# Substitutions in a minibinder against a Neisseria DUF2846 protein

A phenylalanine on a strand near the target's C-terminus offers an aromatic face to the binder. The target is a DUF2846 domain-containing protein from Neisseria, possibly one domain of it, and the binder is a helical 72-residue miniprotein.

Target sequence: MLKTILSTTSILIITACSTTPITVSNGSIVPEHLIYEKNIVKQNDDPSKGNITILRDAGFTGAACSYDITLNNKKIFSIQQNQYLTIALEPGEYFLGASTGGGLCPNTQLTQDVNLKAGENREYRISISSNFQHMFTRQK

Starting binder: DDYDHMNYQLRQGLNNAQRGVRKYRHARGEVRRQMRQLLRLLAANALYKYRRYGSEVAREAYRYLRRALRQL

Modelled complex:
Amino acid sequence: MLKTILSTTSILIITACSTTPITVSNGSIVPEHLIYEKNIVKQNDDPSKGNITILRDAGFTGAACSYDITLNNKKIFSIQQNQYLTIALEPGEYFLGASTGGGLCPNTQLTQDVNLKAGENREYRISISSNFQHMFTRQK
Amino acid sequence: DDYDHMNYQLRQGLNNAQRGVRKYRHARGEVRRQMRQLLRLLAANALYKYRRYGSEVAREAYRYLRRALRQL
Repeated sequence: MLKTILSTTSILIITACSTTPITVSNGSIVPEHLIYEKNIVKQNDDPSKGNITILRDAGFTGAACSYDITLNNKKIFSIQQNQYLTIALEPGEYFLGASTGGGLCPNTQLTQDVNLKAGENREYRISISSNFQHMFTRQK
Repeated sequence: DDYDHMNYQLRQGLNNAQRGVRKYRHARGEVRRQMRQLLRLLAANALYKYRRYGSEVAREAYRYLRRALRQL
């Protein structure tokens, strides 16, 4: 049992360069100067709106990258590693995008089609693999 | 406007890369190899952004990343 635990620890070291998921409890909220559309940031529970939370993984692999988040091709905020933001929107259809054209990263454009319903709470994760592939995936 | 935004993000990227290199400067084995591979990718992208957009911040980042690779 003890030898098995040591072997598992060695495997964890090998994955140190991939990014690590965050939660709203352990990440940092996107700072005000990176929020370009402040009126859609969730401030209160409003059952007539749907919520979208974007969470960006922590870790060195993505630290030099900045993602611009777009809603219907309009830039709404930028998100750095270890950050999150929740927006509240009217029900409807949206193109939710994440672009890595900022920072030191190569240009990448990732998109999600969203049919948002009242009272819905969606979560999306931005992550980078150990071979530097960028991902933008729905979690809930 | 767009140029200023790009340079702000490039500056933040460079600052974060410098912090990461400092944190992992004694890394060995697979972590060191992956860090070097990442730094090569970032250097290539910094050079691309310098050539494409004329960003002096990208040029500074490229020079730093090349120097960091020689020291690791």

All structures and changes in binding described here are predictions, not measurements. Each candidate is made from, and compared with, the current lead, the best design so far.

## The ends of binder helix 2

V31F replaces a binder valine that only grazes target Ala16 and Cys17. The substitution is a predicted gain for binding and becomes the current lead. The new ring rests against both residues, probably spanning a gap that valine leaves open.

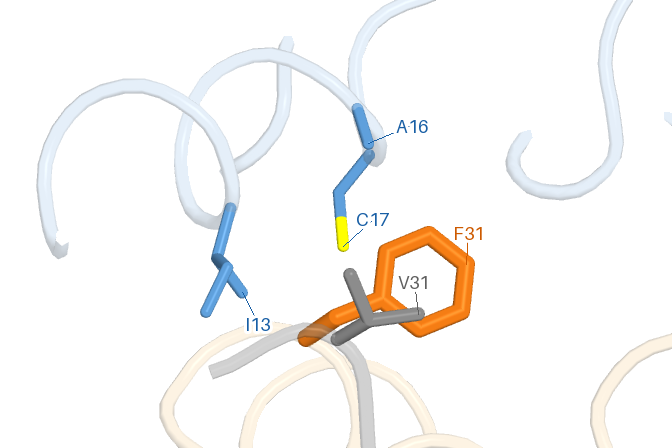
V31F beside target Ile13, Ala16 and Cys17, with the old side chain gray, the new one orange and target residues blue. Only one of the repeated predictions is pictured each time, with dashes for its possible hydrogen bonds; only those that persist from model to model count as bonds in the text.

N45Y removes an asparagine that lies against target Leu104, Cys105 and Pro106 and hydrogen-bonds to this loop's backbone. The variant is predicted to bind no differently and is not kept. Tyrosine retains the packing without the hydrogen bonds; a new bond from binder Lys49 to the Cys105 backbone may compensate.

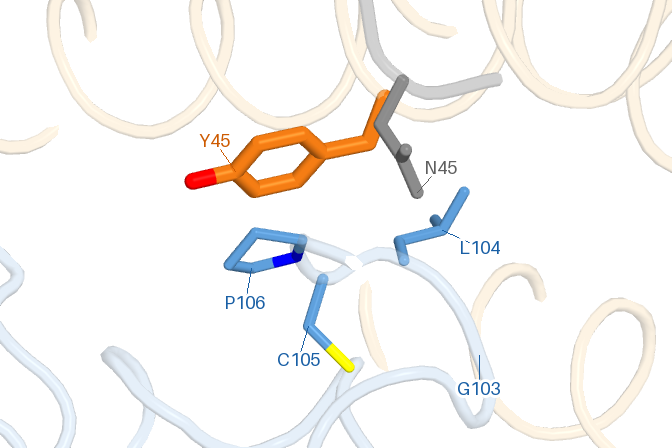
N45Y with target Gly103, Leu104, Cys105 and Pro106.

## Around target Lys75 and Cys17

D2E+Q12I alters binder helix 1, where Asp2 hardly reaches target Lys75 and Gln12 has no steady partner. Together, the substitutions appear binding-neutral in the model, and the lead stands. Glu2 forms a salt bridge with Lys75, perhaps too exposed to matter, while Ile12 finds no lasting contact.

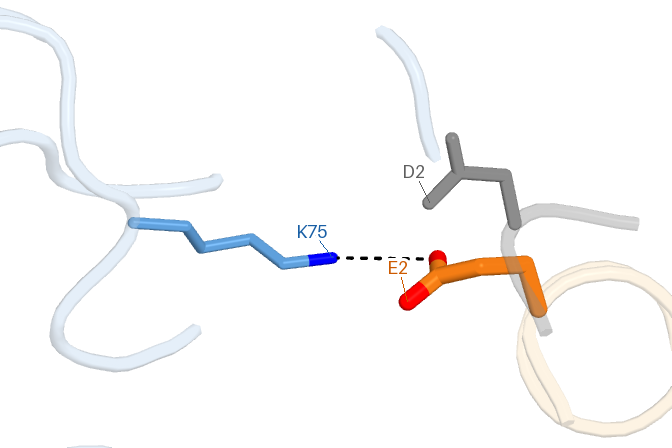
D2E with target Lys75.

F31L+Q34E changes binder Phe31, against target Ala16 and Cys17, and Gln34, against Cys17. With both in place, predicted binding is worse, and the candidate is dropped. Glu34 still meets Cys17, but Leu31 touches only Ala16, suggesting that leucine covers too little of this surface.

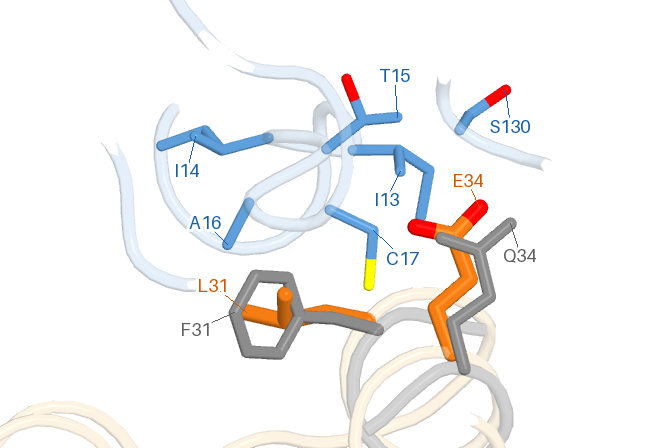
F31L+Q34E with target Ile13 through Cys17 and Ser130.

N16V+F31I+L38T+K49Y spans both contacting helices. Binder Asn16 hydrogen-bonds to the backbone of target Ala63, Phe31 covers Ala16 and Cys17, Leu38 sits on Phe60, Thr61 and Phe132, and Lys49 bonds to the Gly101 and Gly103 backbone. The combination greatly impairs predicted binding and is discarded. No reliable pose emerges, so the damage cannot be assigned to one substitution.

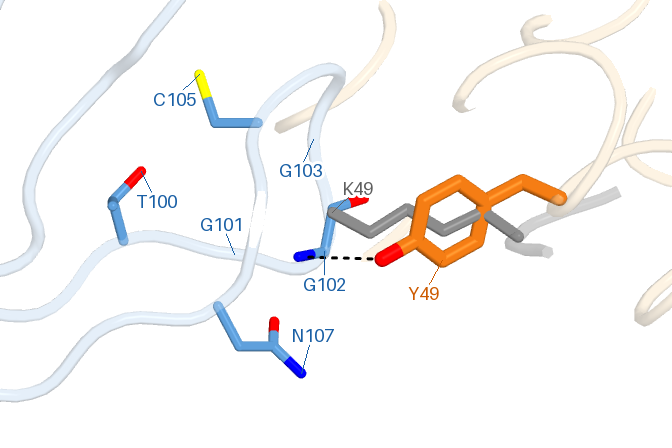
K49Y with target Thr100 through Gly103, Cys105 and Asn107.

Q34R replaces the binder glutamine resting on target Cys17. The prediction is likely no change, and the lead is retained. Arginine makes the same contact, apparently gaining nothing from its charge.

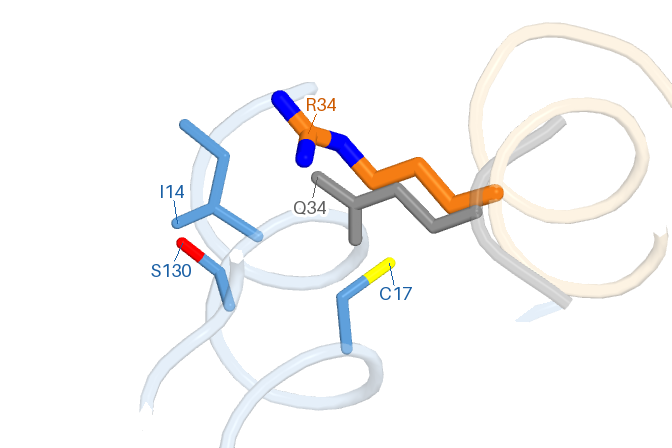
Q34R with target Ile14, Cys17 and Ser130.

H5K removes a binder histidine that hydrogen-bonds to target Asp68 and Lys75. It is a predicted loss for binding and is set aside. Lysine lies against target Tyr36 and brings its positive charge close to Lys75. Histidine can both donate and accept hydrogen bonds, which probably suits this mixed-charge pair better.

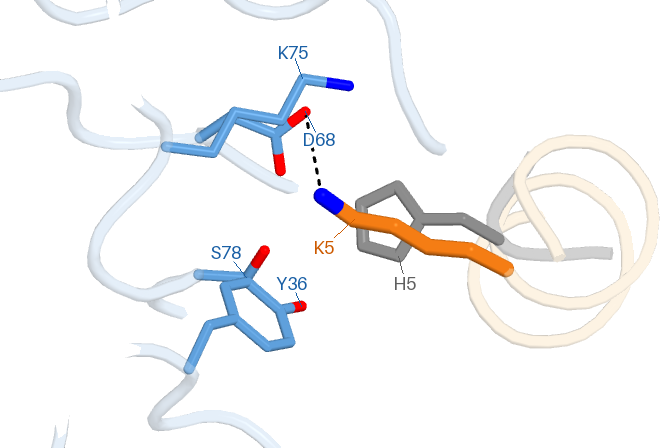
H5K with target Tyr36, Asp68, Lys75 and Ser78.

F31L, now alone, replaces the binder ring on target Ala16 and Cys17. For this variant, the modelled interface binds worse, so Phe31 stays. Leucine again misses Cys17, and this substitution could by itself explain the loss with F31L+Q34E.

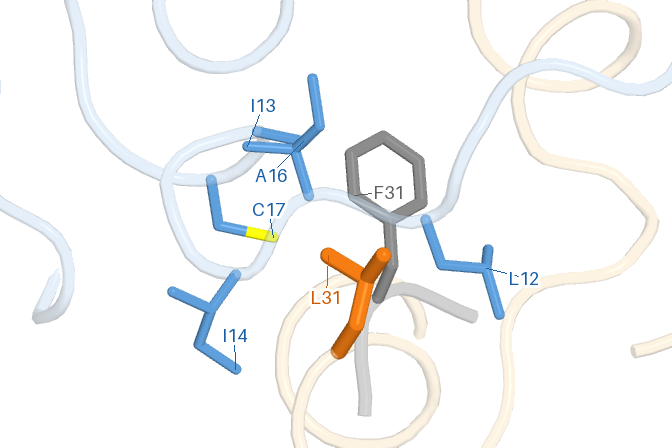
F31L with target Leu12, Ile13, Ile14, Ala16 and Cys17.

E30K reverses the charge of a binder residue that just brushes target Ile13. On its own, it appears binding-neutral in the prediction and is not adopted. Lysine reaches target Thr15, a peripheral contact that seems to add little.

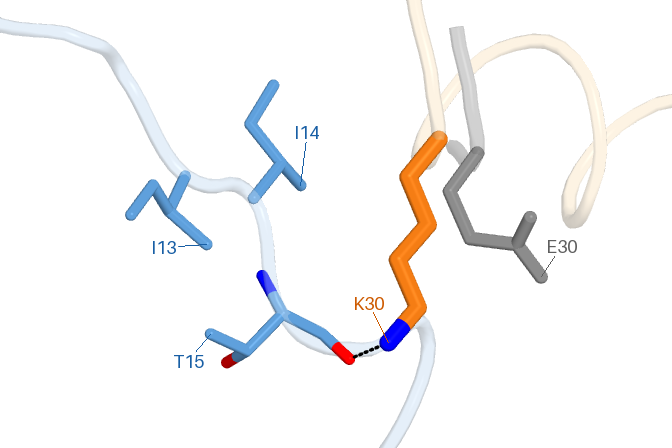
E30K with target Ile13, Ile14 and Thr15.

## From target Phe60 to Phe132

G13F+Q34M+M35R+K49N replaces binder Gly13, marginally touching target Ala64 and Leu104; Gln34, on Cys17; Met35, on Phe60; and Lys49, bonded to the Gly101 and Gly103 backbone. With these in place, the binder is expected to bind far worse, and the lead stands. The model cannot place it with confidence. Crowding at position 13, charge beside Phe60 and shorter reach at position 49 are possible but unseparated causes.

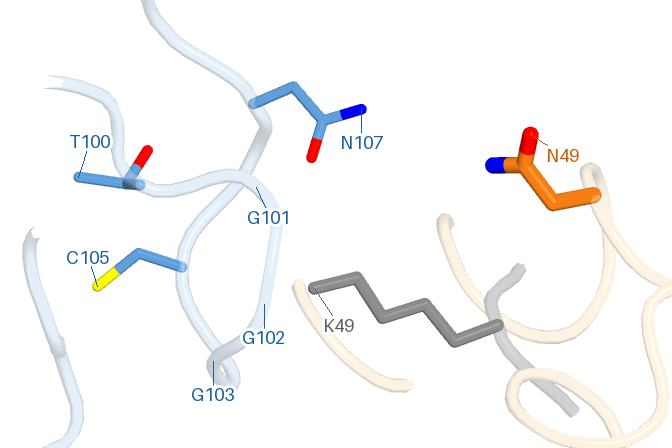
K49N, overlaid on the earlier design's pose, with target Thr100 through Gly103, Cys105 and Asn107.

G29A+F31I changes a binder loop glycine with no stable target contact and the ring on target Ala16 and Cys17. The pair severely impairs predicted binding and is dropped. Again the pose is uncertain. Losing the ring may contribute, as with leucine, but alanine could also strain the loop.

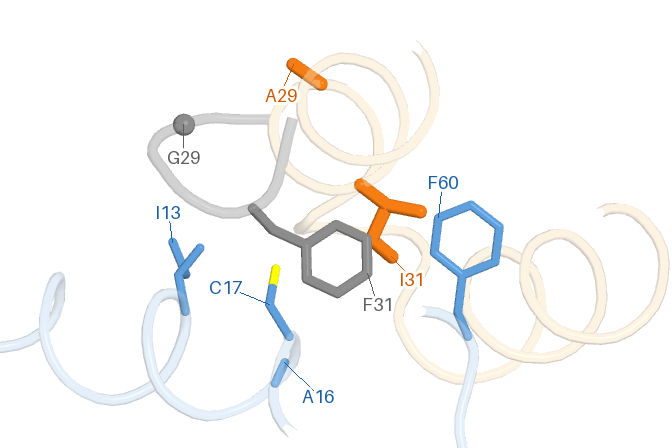
G29A+F31I, overlaid on the earlier design's pose, with target Ile13, Ala16, Cys17 and Phe60.

Q34Y+L42Q replaces binder Gln34, on target Cys17, and Leu42, on Ala64, Leu104 and Cys105. The prediction is likely better binding, and this becomes the current lead. Tyr34 packs against Cys17, Ser130 and Phe132 and hydrogen-bonds to Thr61 and the Cys17 backbone. Gln42 keeps only Leu104, and binder Phe31 loses target Ala16. The tyrosine's ring and hydroxyl offer a plausible explanation, although neither substitution is tested alone.

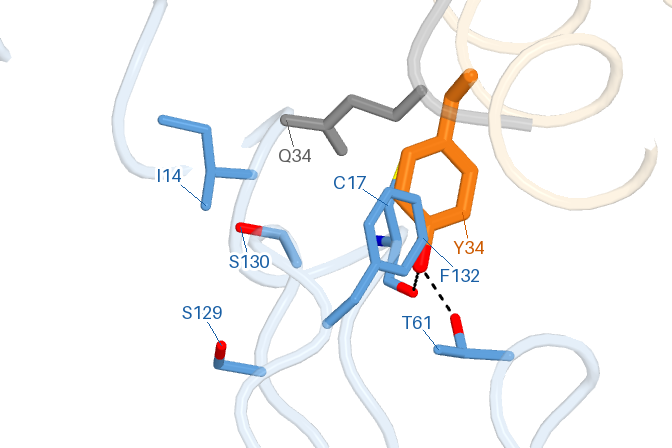
Q34Y with target Ile14, Cys17, Thr61, Ser129, Ser130 and Phe132.

L41K replaces a binder leucine lying on target Phe132. It is a predicted gain for binding and is carried forward. Lysine lies on the same ring, so the contacts do not explain the gain. Its hydrocarbon stem may preserve packing while its charged tip faces solvent.

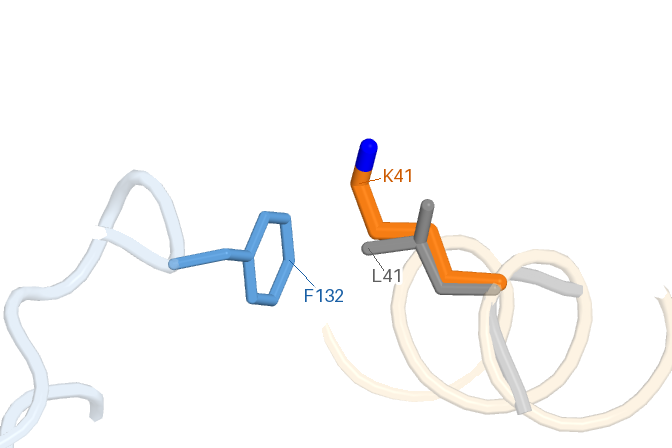
L41K with target Phe132.

L38V shortens the binder side chain set among target Phe60, Thr61 and Phe132. The variant is predicted to bind worse, and Leu38 stays. Valine touches the same residues, but probably fills the space less well and is less favorable in a helix.

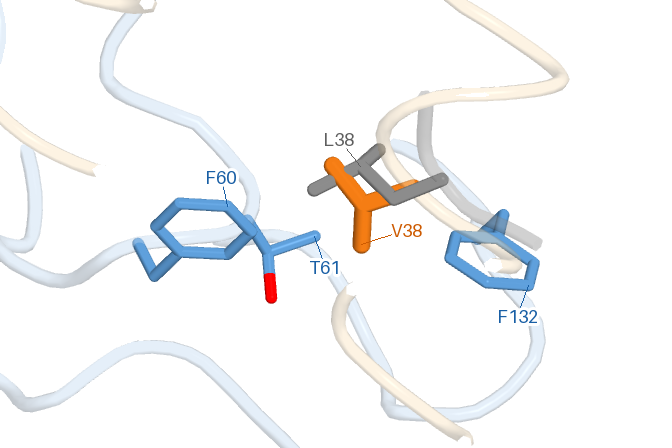
L38V with target Phe60, Thr61 and Phe132.

## Binder helix 1 and the aromatic patch

Q9R+F31V+Y34Q+K41L changes binder Gln9, which hydrogen-bonds to target Asp68 and touches Ser66 and Gly102. It also restores the starting residues in place of Phe31 (on Cys17), Tyr34 (on Cys17, Thr61, Ser130 and Phe132) and Lys41 (on Phe132). Together, these appear to disfavor binding strongly in the model, and none is kept. Arg9 forms a salt bridge with Asp68 and bonds to Ser66, but binder His5 loses its hydrogen bonds, Val31 scarcely reaches the target, and Gln34 meets only Cys17. The reversions may account for the loss, leaving arginine's own effect unknown.

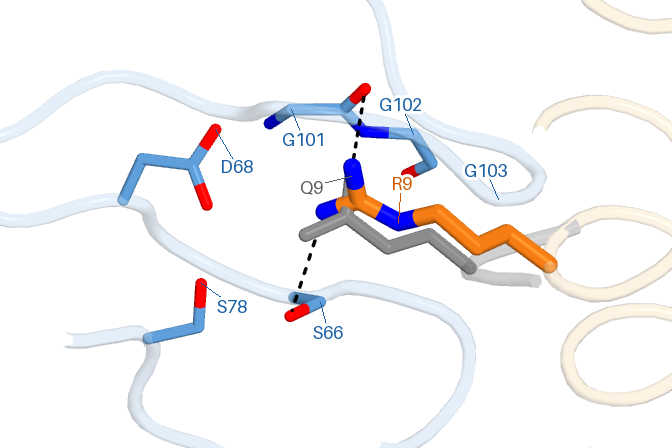
Q9R with target Ser66, Asp68, Ser78 and Gly101 through Gly103.

Y3F+N16A+E30D+R66Q alters binder Asn16, which touches target Ala63 and bonds to its backbone, and three residues without steady target contacts. With these in place, the binder plausibly binds better, by prediction, and becomes the current lead. Ala16 rests on Ala63 without the hydrogen bond, and the others stay clear of the target. The contacts leave the gain unexplained, though alanine may stabilize helix 1.

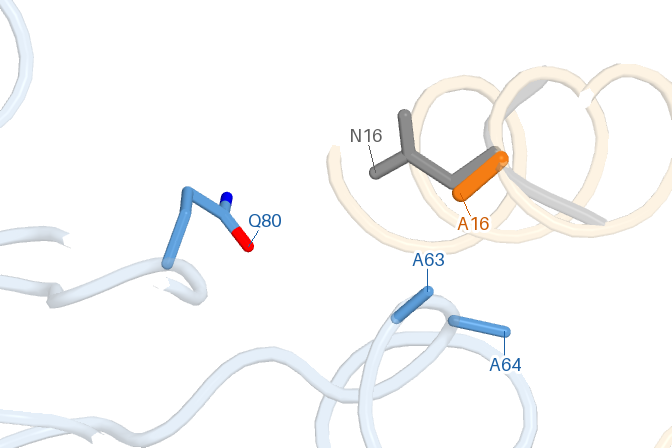
N16A with target Ala63, Ala64 and Gln80.

L38Q puts an amide where binder Leu38 meets target Phe60, Thr61 and Phe132. It sharply impairs predicted binding and is discarded. Glutamine retains only Phe132, and binder Tyr34 and Gln37 lose their packing on that ring. Together with the valine result, this suggests that the position needs both leucine's reach and its nonpolar character.

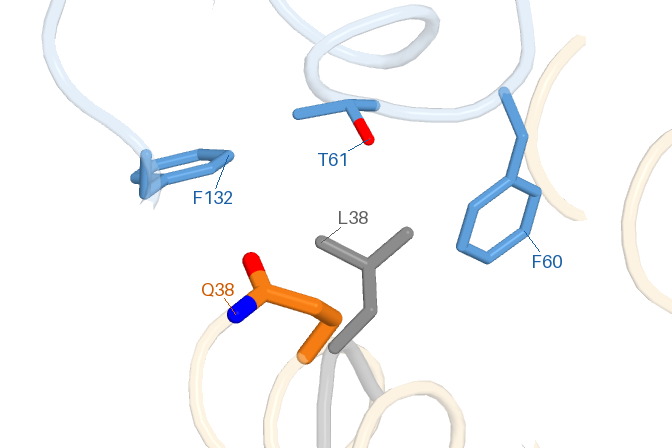
L38Q with target Phe60, Thr61 and Phe132.

Y8F removes the hydroxyl of binder Tyr8, which hydrogen-bonds to target His33. The prediction is likely no change, so Tyr8 remains. Phenylalanine settles against target Leu34, perhaps offsetting the lost bond.

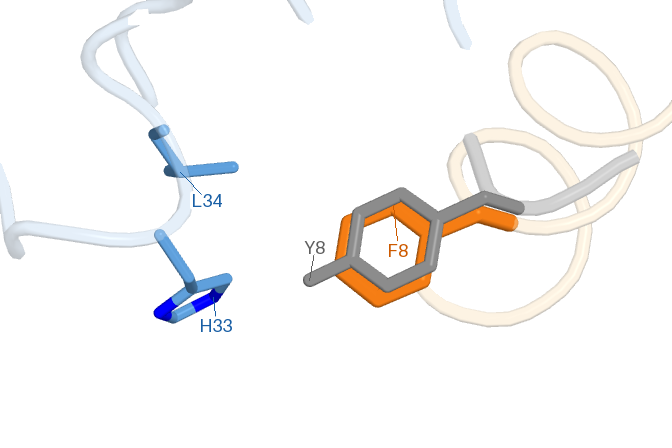
Y8F with target His33 and Leu34.

## The resulting complex

The best design carries Y3F+N16A+E30D+V31F+Q34Y+L41K+L42Q+R66Q. It is predicted to bind far better than the start, with a confidently modelled interface.

Final binder: DDFDHMNYQLRQGLNAAQRGVRKYRHARGDFRRYMRQLLRKQAANALYKYRRYGSEVAREAYRYLQRALRQL

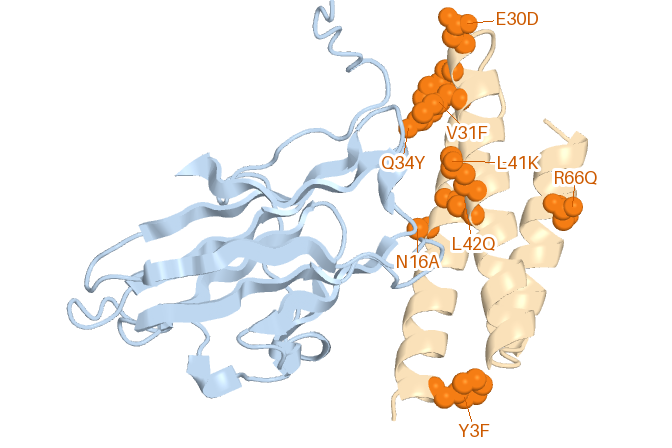
The final complex, with the target pale blue, the binder pale orange and side chains differing from the start as orange spheres.

## What the target wants from a binder

The predictions favor close packing by binder helix 2 across target Cys17, Phe60, Thr61 and Phe132. Position 31 prefers phenylalanine to valine or leucine, and position 38 prefers leucine to valine or glutamine. Lysine is favored over leucine at 41, beside Phe132. Tyrosine at 34 adds packing and hydrogen bonds, although its gain is seen only together with Gln42.

The modelled flanks are more polar. Binder His5 suits target Asp68 and Lys75, while Gln9 also bonds to Asp68. Binder Lys49 bonds to the backbone of the target's Gly101–Cys105 loop, and both candidates that replace it, among other changes, fare far worse. Positions 8 and 45 tolerate the aromatic alternatives tried, and added peripheral contacts at 2 and 30 bring no evident benefit.

The predictions argue against smaller aliphatic side chains at 31, a shorter or polar one at 38, and a positive charge at 5, next to target Lys75.